A lone tyrosine sits amid the leucines and charged side chains of this site on the target, a bacterial carrier domain-containing protein. The structures here are computed, so every effect on binding is a prediction rather than a measurement.

Target sequence: MSQQLIPEETVIEEVKKAVAETLNIDVKDVDADSSLINDLGAESLDFLDINYRLEQAFGIKMARHFIIEHIEELFGEGSAVNEDNELTDKAVRLLAIRFGEENLGELEAGSDMDEVPAMITVRSMAAGVMDILDSLPDKCGCGASQWETEGTKVKCGACGAPAPYKNGDELIKEWLEKTQEREKIF

Starting design, a 93-residue minibinder: HPPGGPLTPEEAKEVRELLGEILEELVKVGIEKGVNSEPYRQLLRKIQRMAGNARPVTPTDLRMIVELSKPFFPPEDLEKVAELVDEAIEVAQ

Folding the sequences together gives this model.
Amino acid sequence: MSQQLIPEETVIEEVKKAVAETLNIDVKDVDADSSLINDLGAESLDFLDINYRLEQAFGIKMARHFIIEHIEELFGEGSAVNEDNELTDKAVRLLAIRFGEENLGELEAGSDMDEVPAMITVRSMAAGVMDILDSLPDKCGCGASQWETEGTKVKCGACGAPAPYKNGDELIKEWLEKTQEREKIF
Amino acid sequence: HPPGGPLTPEEAKEVRELLGEILEELVKVGIEKGVNSEPYRQLLRKIQRMAGNARPVTPTDLRMIVELSKPFFPPEDLEKVAELVDEAIEVAQ
């Protein structure tokens, strides 16, 4: 069941702030649907800064590895990217399921894998944060079910322990396993 | 794996993971201390390339991470970075 403590609009606003701070631009110039790379000029290094800022804001651990890396770890070398660094048909099918077919832009089988990060927007990053926040268990390890917010962080109202969210890499792996079982792409 | 030989696939993966952790720690310290100069970003890009490169990373390369970080931070801010570098050297030896 999805957590009800931190609404998506709050997450979108925090992502906008993290992006604006990292890129040294005005937050009002950050549209939720702009591509961080293509529209806002982010480079790959900037995602590390943005992720850290979001981790501090929400008390979460963002994914360190791209979904392509997880695909190849689970289904074997070459399953998502061929020898020429080009996406396989199966990788594109997974990306379409993960991000929505309308959000792939011009990505297709044979596209350079290095083009995939250009899909990343404030909204897609916010969705990733929401996935982590939605991993909040019903009960704290102390047995209480009294989750409280402190700003954008969540803690147990009984014992003060921080929310024991799953990390982003763990959630991507779980999603891949469930999706493979359902769709049988590989 | 004998000392000084090629890394096994498992060792190479572990070194890449540790380089990722080193990079994340430096980003953290940079944000906390307000360090974001172009020379510092060039250091971060260098480490990022090491983590993404399939070629073996040597203990000398790893020791240079701490040395190249010193102009930006006092030693107490680099303690975790140094611990991670030592761990990576253990794997790479």

The binder's first helix lies against the target's Leu48, Tyr52 and Arg64, while its second meets the stretch from Glu43 to Asp46. Each variant edits the working design, meaning the best binder so far.

## Positions 41 and 45

With glutamate in place of Arg41 and lysine in place of Arg45, does the binder bind more or less avidly?

Prediction: Far less avidly, it seems. Both arginines form salt bridges with the target's Glu43, and Arg41 also reaches its Asp46 and Leu45. The variant cannot be placed reliably on the target. Repulsion between acids is a plausible cause, though the two edits are not separated.

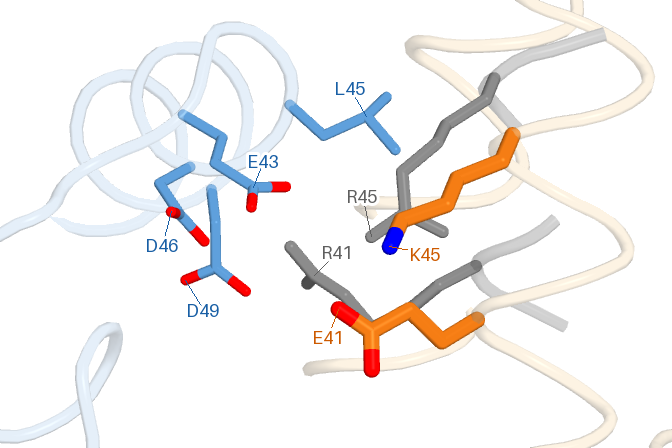
Glutamate in place of Arg41 and lysine in place of Arg45, with old side chains gray, new ones orange, and target Glu43, Leu45, Asp46 and Asp49 blue. Throughout, dashed lines are the polar contacts of just the one model drawn; the text counts only contacts that most of the models share.

## Position 32

Is alanine in place of Glu32 a downgrade from the working design?

Prediction: Yes, a downgrade. Glu32 hydrogen-bonds to the target's Tyr52, whereas alanine has no polar side chain and makes no lasting contact. That bond appears to be worth keeping.

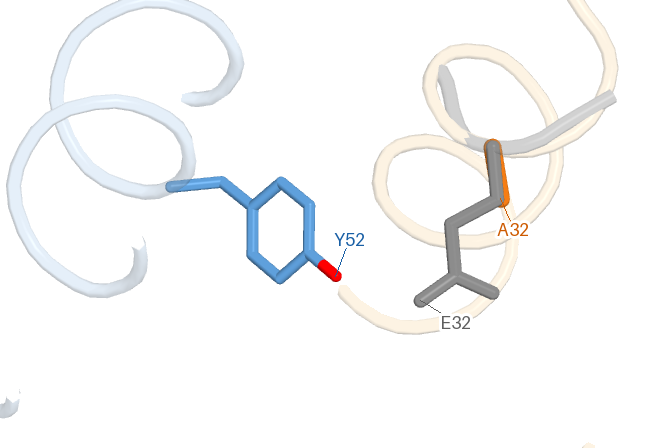
Alanine in place of Glu32, beside target Tyr52.

## Positions 6 and 48

What happens to binding with glycine in place of Pro6 and alanine in place of Gln48?

Prediction: It probably deteriorates sharply. Gln48 hydrogen-bonds to the target's Ser44, while alanine only grazes its Leu45. Loop position 6 has no steady contact either way, but glycine's flexibility could share the blame.

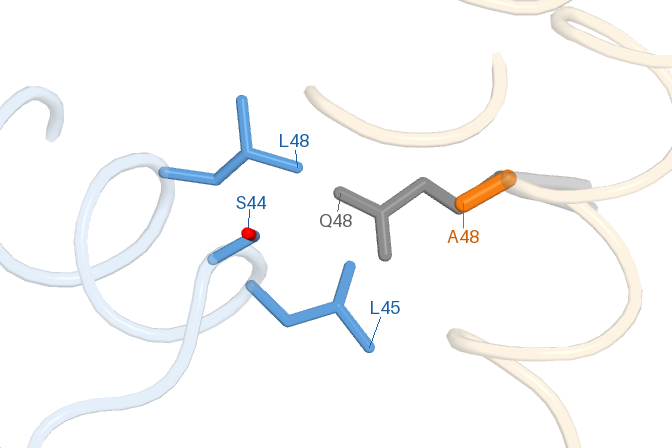
Alanine in place of Gln48, near target Ser44, Leu45 and Leu48.

## Positions 17 and 21

With leucine in place of Glu17 and glutamine in place of Glu21, is binding more or less avid?

Prediction: Apparently neither; it looks unchanged. Glu17's hydrogen bond to the target's His65 disappears, as does Glu21's faint contact with its Arg64. Neither seems essential here, and the working design stays as it is.

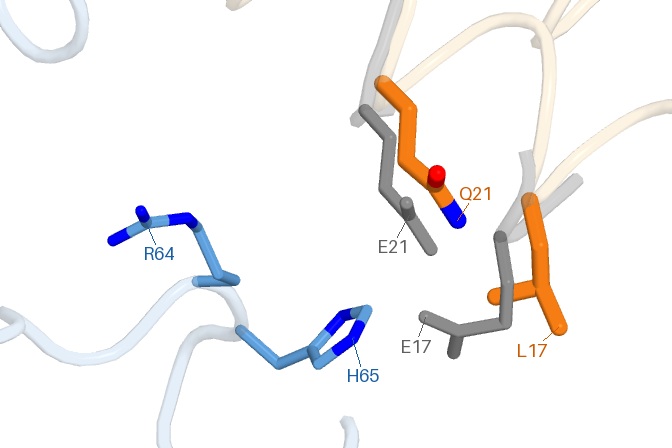
Leucine in place of Glu17 and glutamine in place of Glu21, near target Arg64 and His65.

## Position 45

Should aspartate in place of Arg45 count as a downgrade?

Prediction: Yes, it should. The salt bridge to the target's Glu43 gives way to a glancing contact with its Leu45. A short acid presumably makes a poor neighbor for this acidic patch.

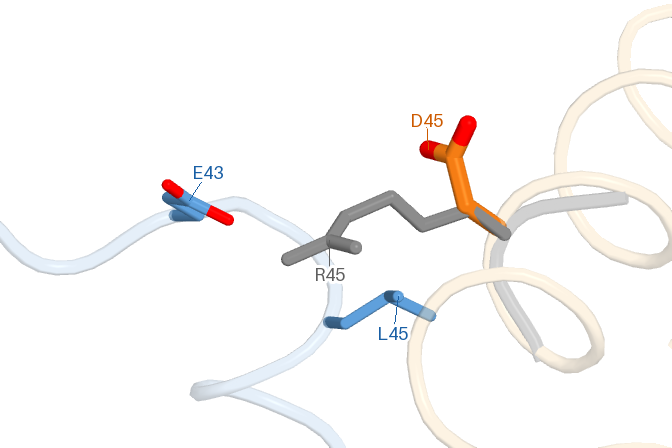
Aspartate in place of Arg45, near target Glu43 and Leu45.

## Position 31

What happens to binding when the binder carries glutamate in place of Ile31?

Prediction: It probably deteriorates greatly. Ile31 nestles against the target's Asp49, Tyr52 and Arg53, and the variant has no dependable bound arrangement. Glutamate likely sacrifices nonpolar packing while bringing a negative charge close to that aspartate.

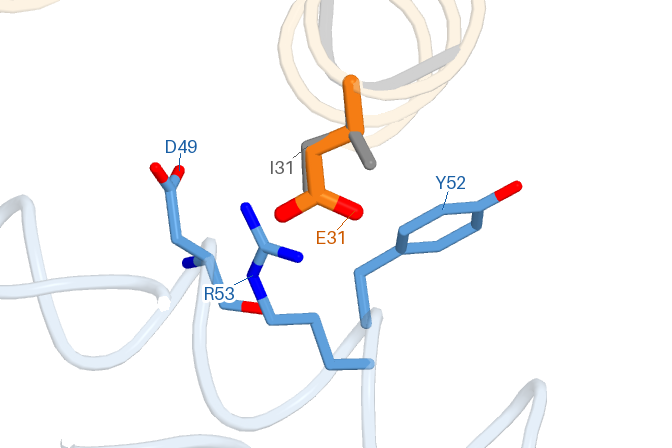
Glutamate in place of Ile31, laid onto the earlier design's pose beside target Asp49, Tyr52 and Arg53.

## Positions 28 and 31

With alanine in place of Lys28 and tyrosine in place of Ile31, does the binder hold on more or less avidly?

Prediction: Much less avidly, it seems. Both original residues rest against the target's Tyr52, and without them the binder's placement is uncertain. Alanine may be too small, the new ring too bulky, or both.

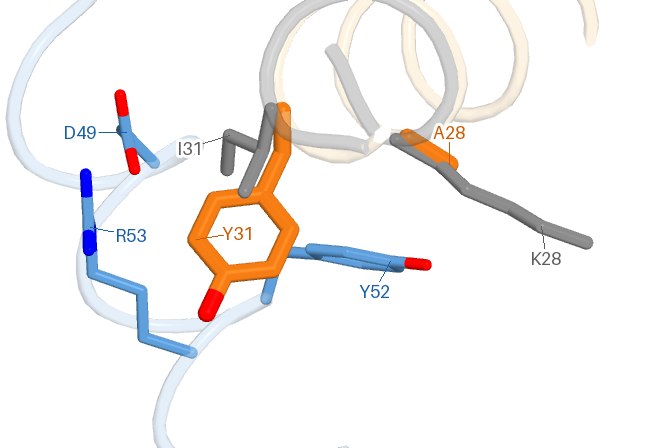
Alanine in place of Lys28 and tyrosine in place of Ile31, with target Asp49, Tyr52 and Arg53.

## Position 48

Is arginine in place of Gln48 a step down from the working design?

Prediction: Yes, a large one. Arginine lies against the target's Ser44 and Leu45 but loses glutamine's hydrogen bond to that serine. Contact from a longer, positive side chain is apparently no substitute.

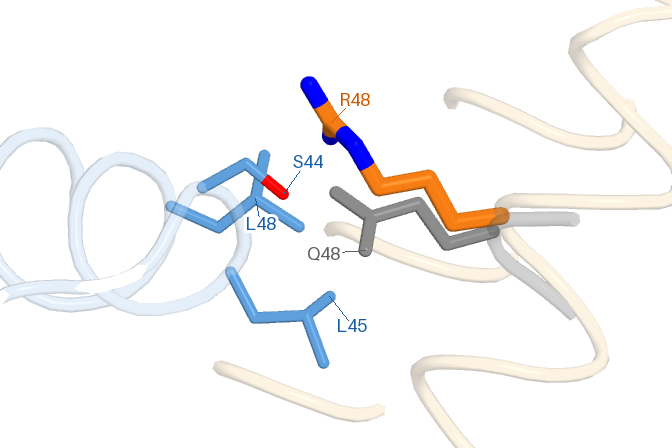
Arginine in place of Gln48, near target Ser44, Leu45 and Leu48.

## Position 21

How does binding respond to aspartate in place of Glu21?

Prediction: It probably improves. Glutamate only brushes the target's Arg64, whereas aspartate forms a salt bridge with it, and the binder's Glu17 gains a backbone hydrogen bond to the same arginine. The shorter side chain seems to position the same charge better. This variant becomes the working design.

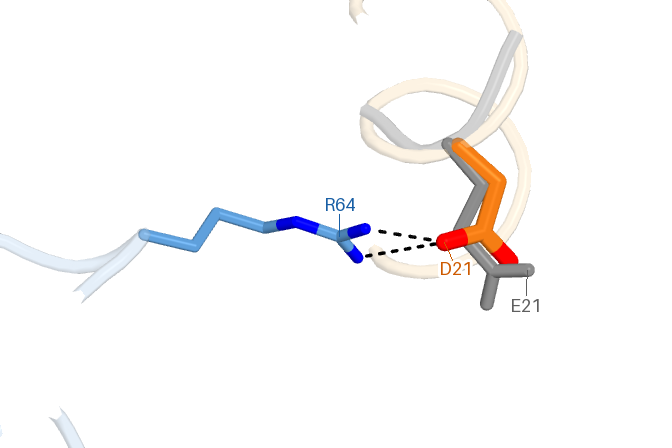
Aspartate in place of Glu21, beside target Arg64.

## Positions 27 and 41

With alanine in place of Val27 and serine in place of Arg41, is the target bound more or less avidly?

Prediction: Far less avidly, it seems. Val27 packs against the target's Leu48 and Asp49, and Arg41 pairs with its Glu43 and Asp46. No trustworthy complex emerges with the smaller residues, perhaps because both helices lose support at once.

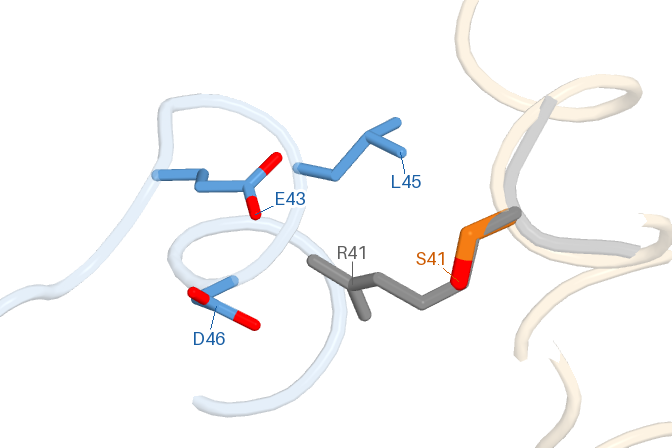
Serine in place of Arg41, laid onto the earlier design's pose near target Glu43, Leu45 and Asp46.

## Positions 36 and 56

Is the variant with lysine in place of Asn36 and asparagine in place of Pro56 a downgrade?

Prediction: No, an upgrade. Neither loop position holds a contact with the target before or after, and the binder's Val27 loses its packing against target Asp49, so the contacts do not explain the gain. Both edits join Asp21 in the working design.

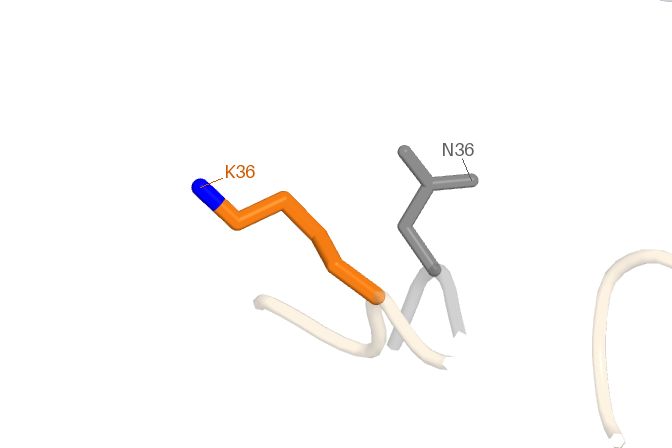
Lysine in place of Asn36, with no target residue close enough to draw.

## Position 48 again

What happens to binding with glutamate in place of Gln48?

Prediction: It probably stays level. Glutamate has glutamine's reach, keeps the hydrogen bond to the target's Ser44 and adds packing against its Leu45. This suggests that the bond matters more than a neutral side chain. The edit is not carried forward.

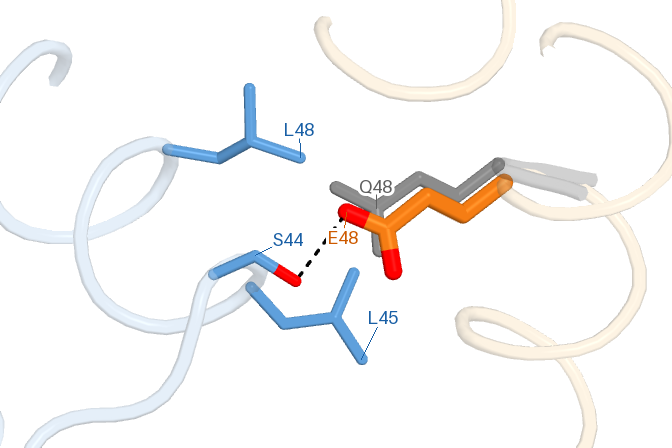
Glutamate in place of Gln48, near target Ser44, Leu45 and Leu48.

## Position 29

With isoleucine in place of Val29, does the binder bind more or less avidly?

Prediction: Apparently neither. This first-helix position has no steady contact with the target in either form, so a slightly larger nonpolar residue plausibly changes little. Valine stays.

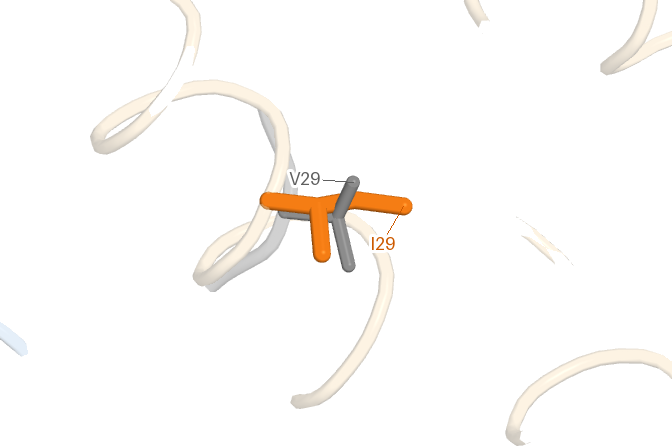
Isoleucine in place of Val29, with no target residue near enough to show.

## Positions 41 and 48

Do tryptophan in place of Arg41 and serine in place of Gln48 amount to a downgrade?

Prediction: Yes, a severe one. Tryptophan leans on the target's Leu45 and Asp46 but cannot form arginine's salt bridges. Serine, probably too short, loses the hydrogen bond to target Ser44. Either loss could be responsible.

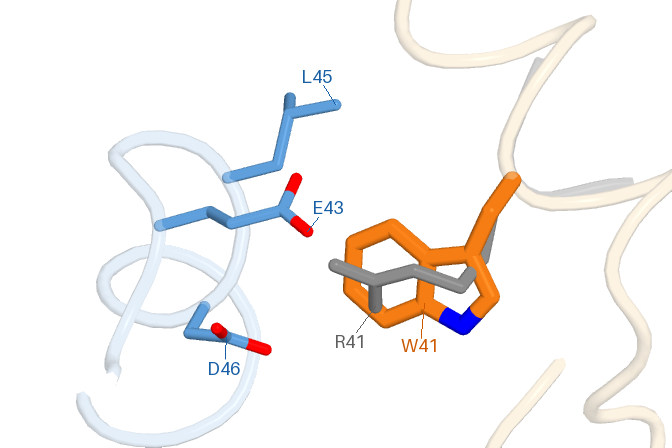
Tryptophan in place of Arg41, near target Glu43, Leu45 and Asp46.

## Positions 12 and 41

What becomes of binding with serine in place of Ala12 and glutamate in place of Arg41?

Prediction: It probably deteriorates sharply. The salt bridges to the target's Glu43 and Asp46 vanish, leaving a light touch on its Leu45. Position 12 makes no lasting contact, so the charge reversal is the likelier cause, though it is not tested alone.

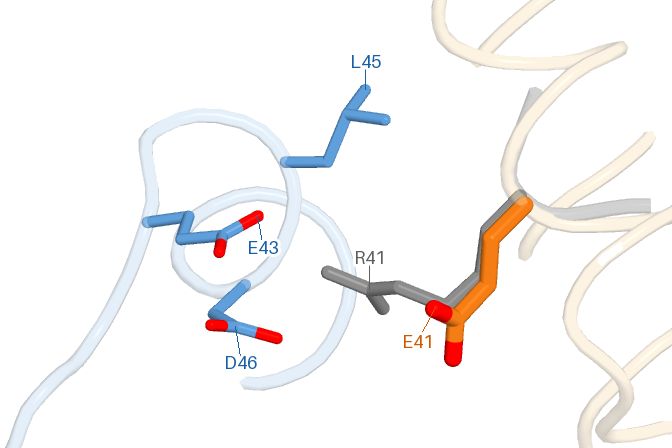
Glutamate in place of Arg41, near target Glu43, Leu45 and Asp46.

## Position 16

With lysine in place of Arg16, is binding more or less avid?

Prediction: Neither, it seems. In the working design Arg16 forms a salt bridge with the target's Glu69, and lysine preserves it. Either positive side chain appears to serve, and arginine is retained.

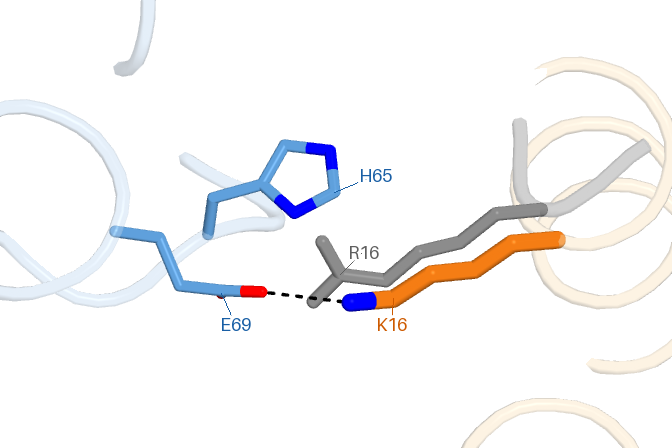
Lysine in place of Arg16, near target His65 and Glu69.

## Positions 28 and 48

Should arginine in place of Lys28, with glutamate in place of Gln48, be considered a downgrade?

Prediction: No, essentially a lateral move. Arginine lies against the target's Tyr52 as lysine does, and glutamate again bonds to its Ser44. Preserving both contacts may explain the tie. Neither edit is kept.

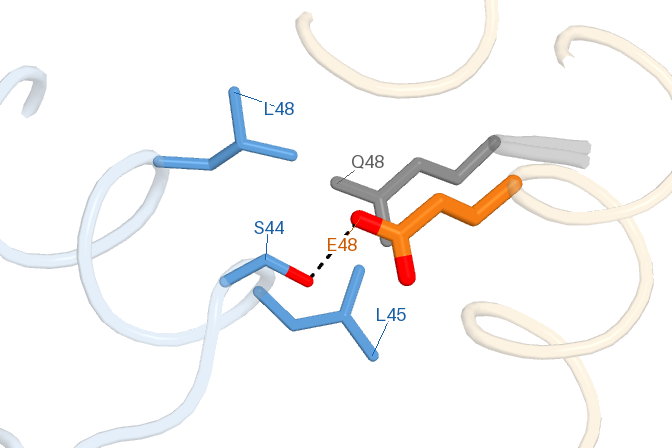
Glutamate in place of Gln48, with target Ser44, Leu45 and Leu48.

## Position 24

What happens to binding when the binder carries proline in place of Glu24?

Prediction: It probably deteriorates. Glu24 forms salt bridges with the target's Lys61 and Arg64, while proline merely skims its Leu48. The binder's Arg16 also loses its bridge to target Glu69, possibly because proline disturbs the helix.

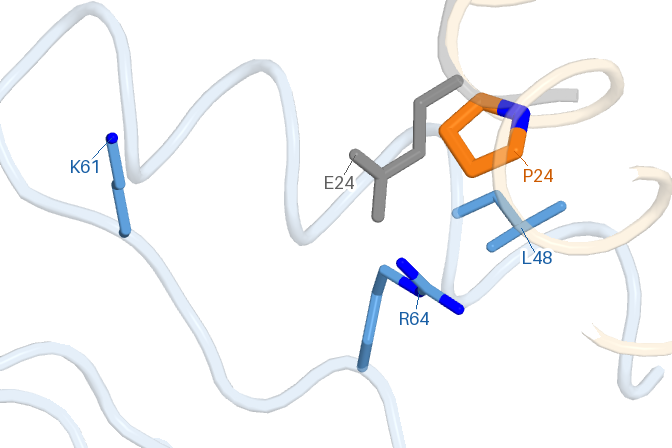
Proline in place of Glu24, near target Leu48, Lys61 and Arg64.

## What does this target want?

The best design overall: HPPGGPLTPEEAKEVRELLGDILEELVKVGIEKGVKSEPYRQLLRKIQRMAGNARNVTPTDLRMIVELSKPFFPPEDLEKVAELVDEAIEVAQ

It carries aspartate in place of Glu21, lysine in place of Asn36 and asparagine in place of Pro56. Its interface is modeled with confidence, and it is predicted to bind far better than the starting design.

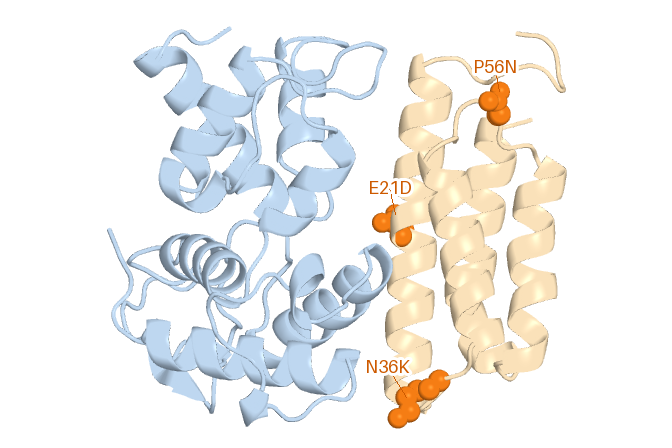
The final complex, with the target pale blue, the binder pale orange and side chains that differ from the start as orange spheres.

On the binder's first helix, the predictions favor nonpolar Leu23 and Val27 against target Leu48. Around target Tyr52 they favor nonpolar Ile31, a long lysine or arginine at 28 and hydrogen-bonding Glu32. The acids Asp21 and Glu24 suit target Arg64, while positive residues at binder positions 13 and 16 meet target Glu73 and Glu69.

On the second helix, they favor arginines at 41 and 45 facing the target's acidic Glu43 and Asp46 patch, Leu44 against target Leu45, and glutamine or glutamate at 48 to bond with target Ser44. The binder's loop residues Lys36 and Asn56 are favored as a pair, for reasons the contacts do not reveal.

The predictions argue against acids at binder positions 31, 41 and 45, proline at 24, and giving up a salt bridge or hydrogen bond for mere bulk at 41 or 48.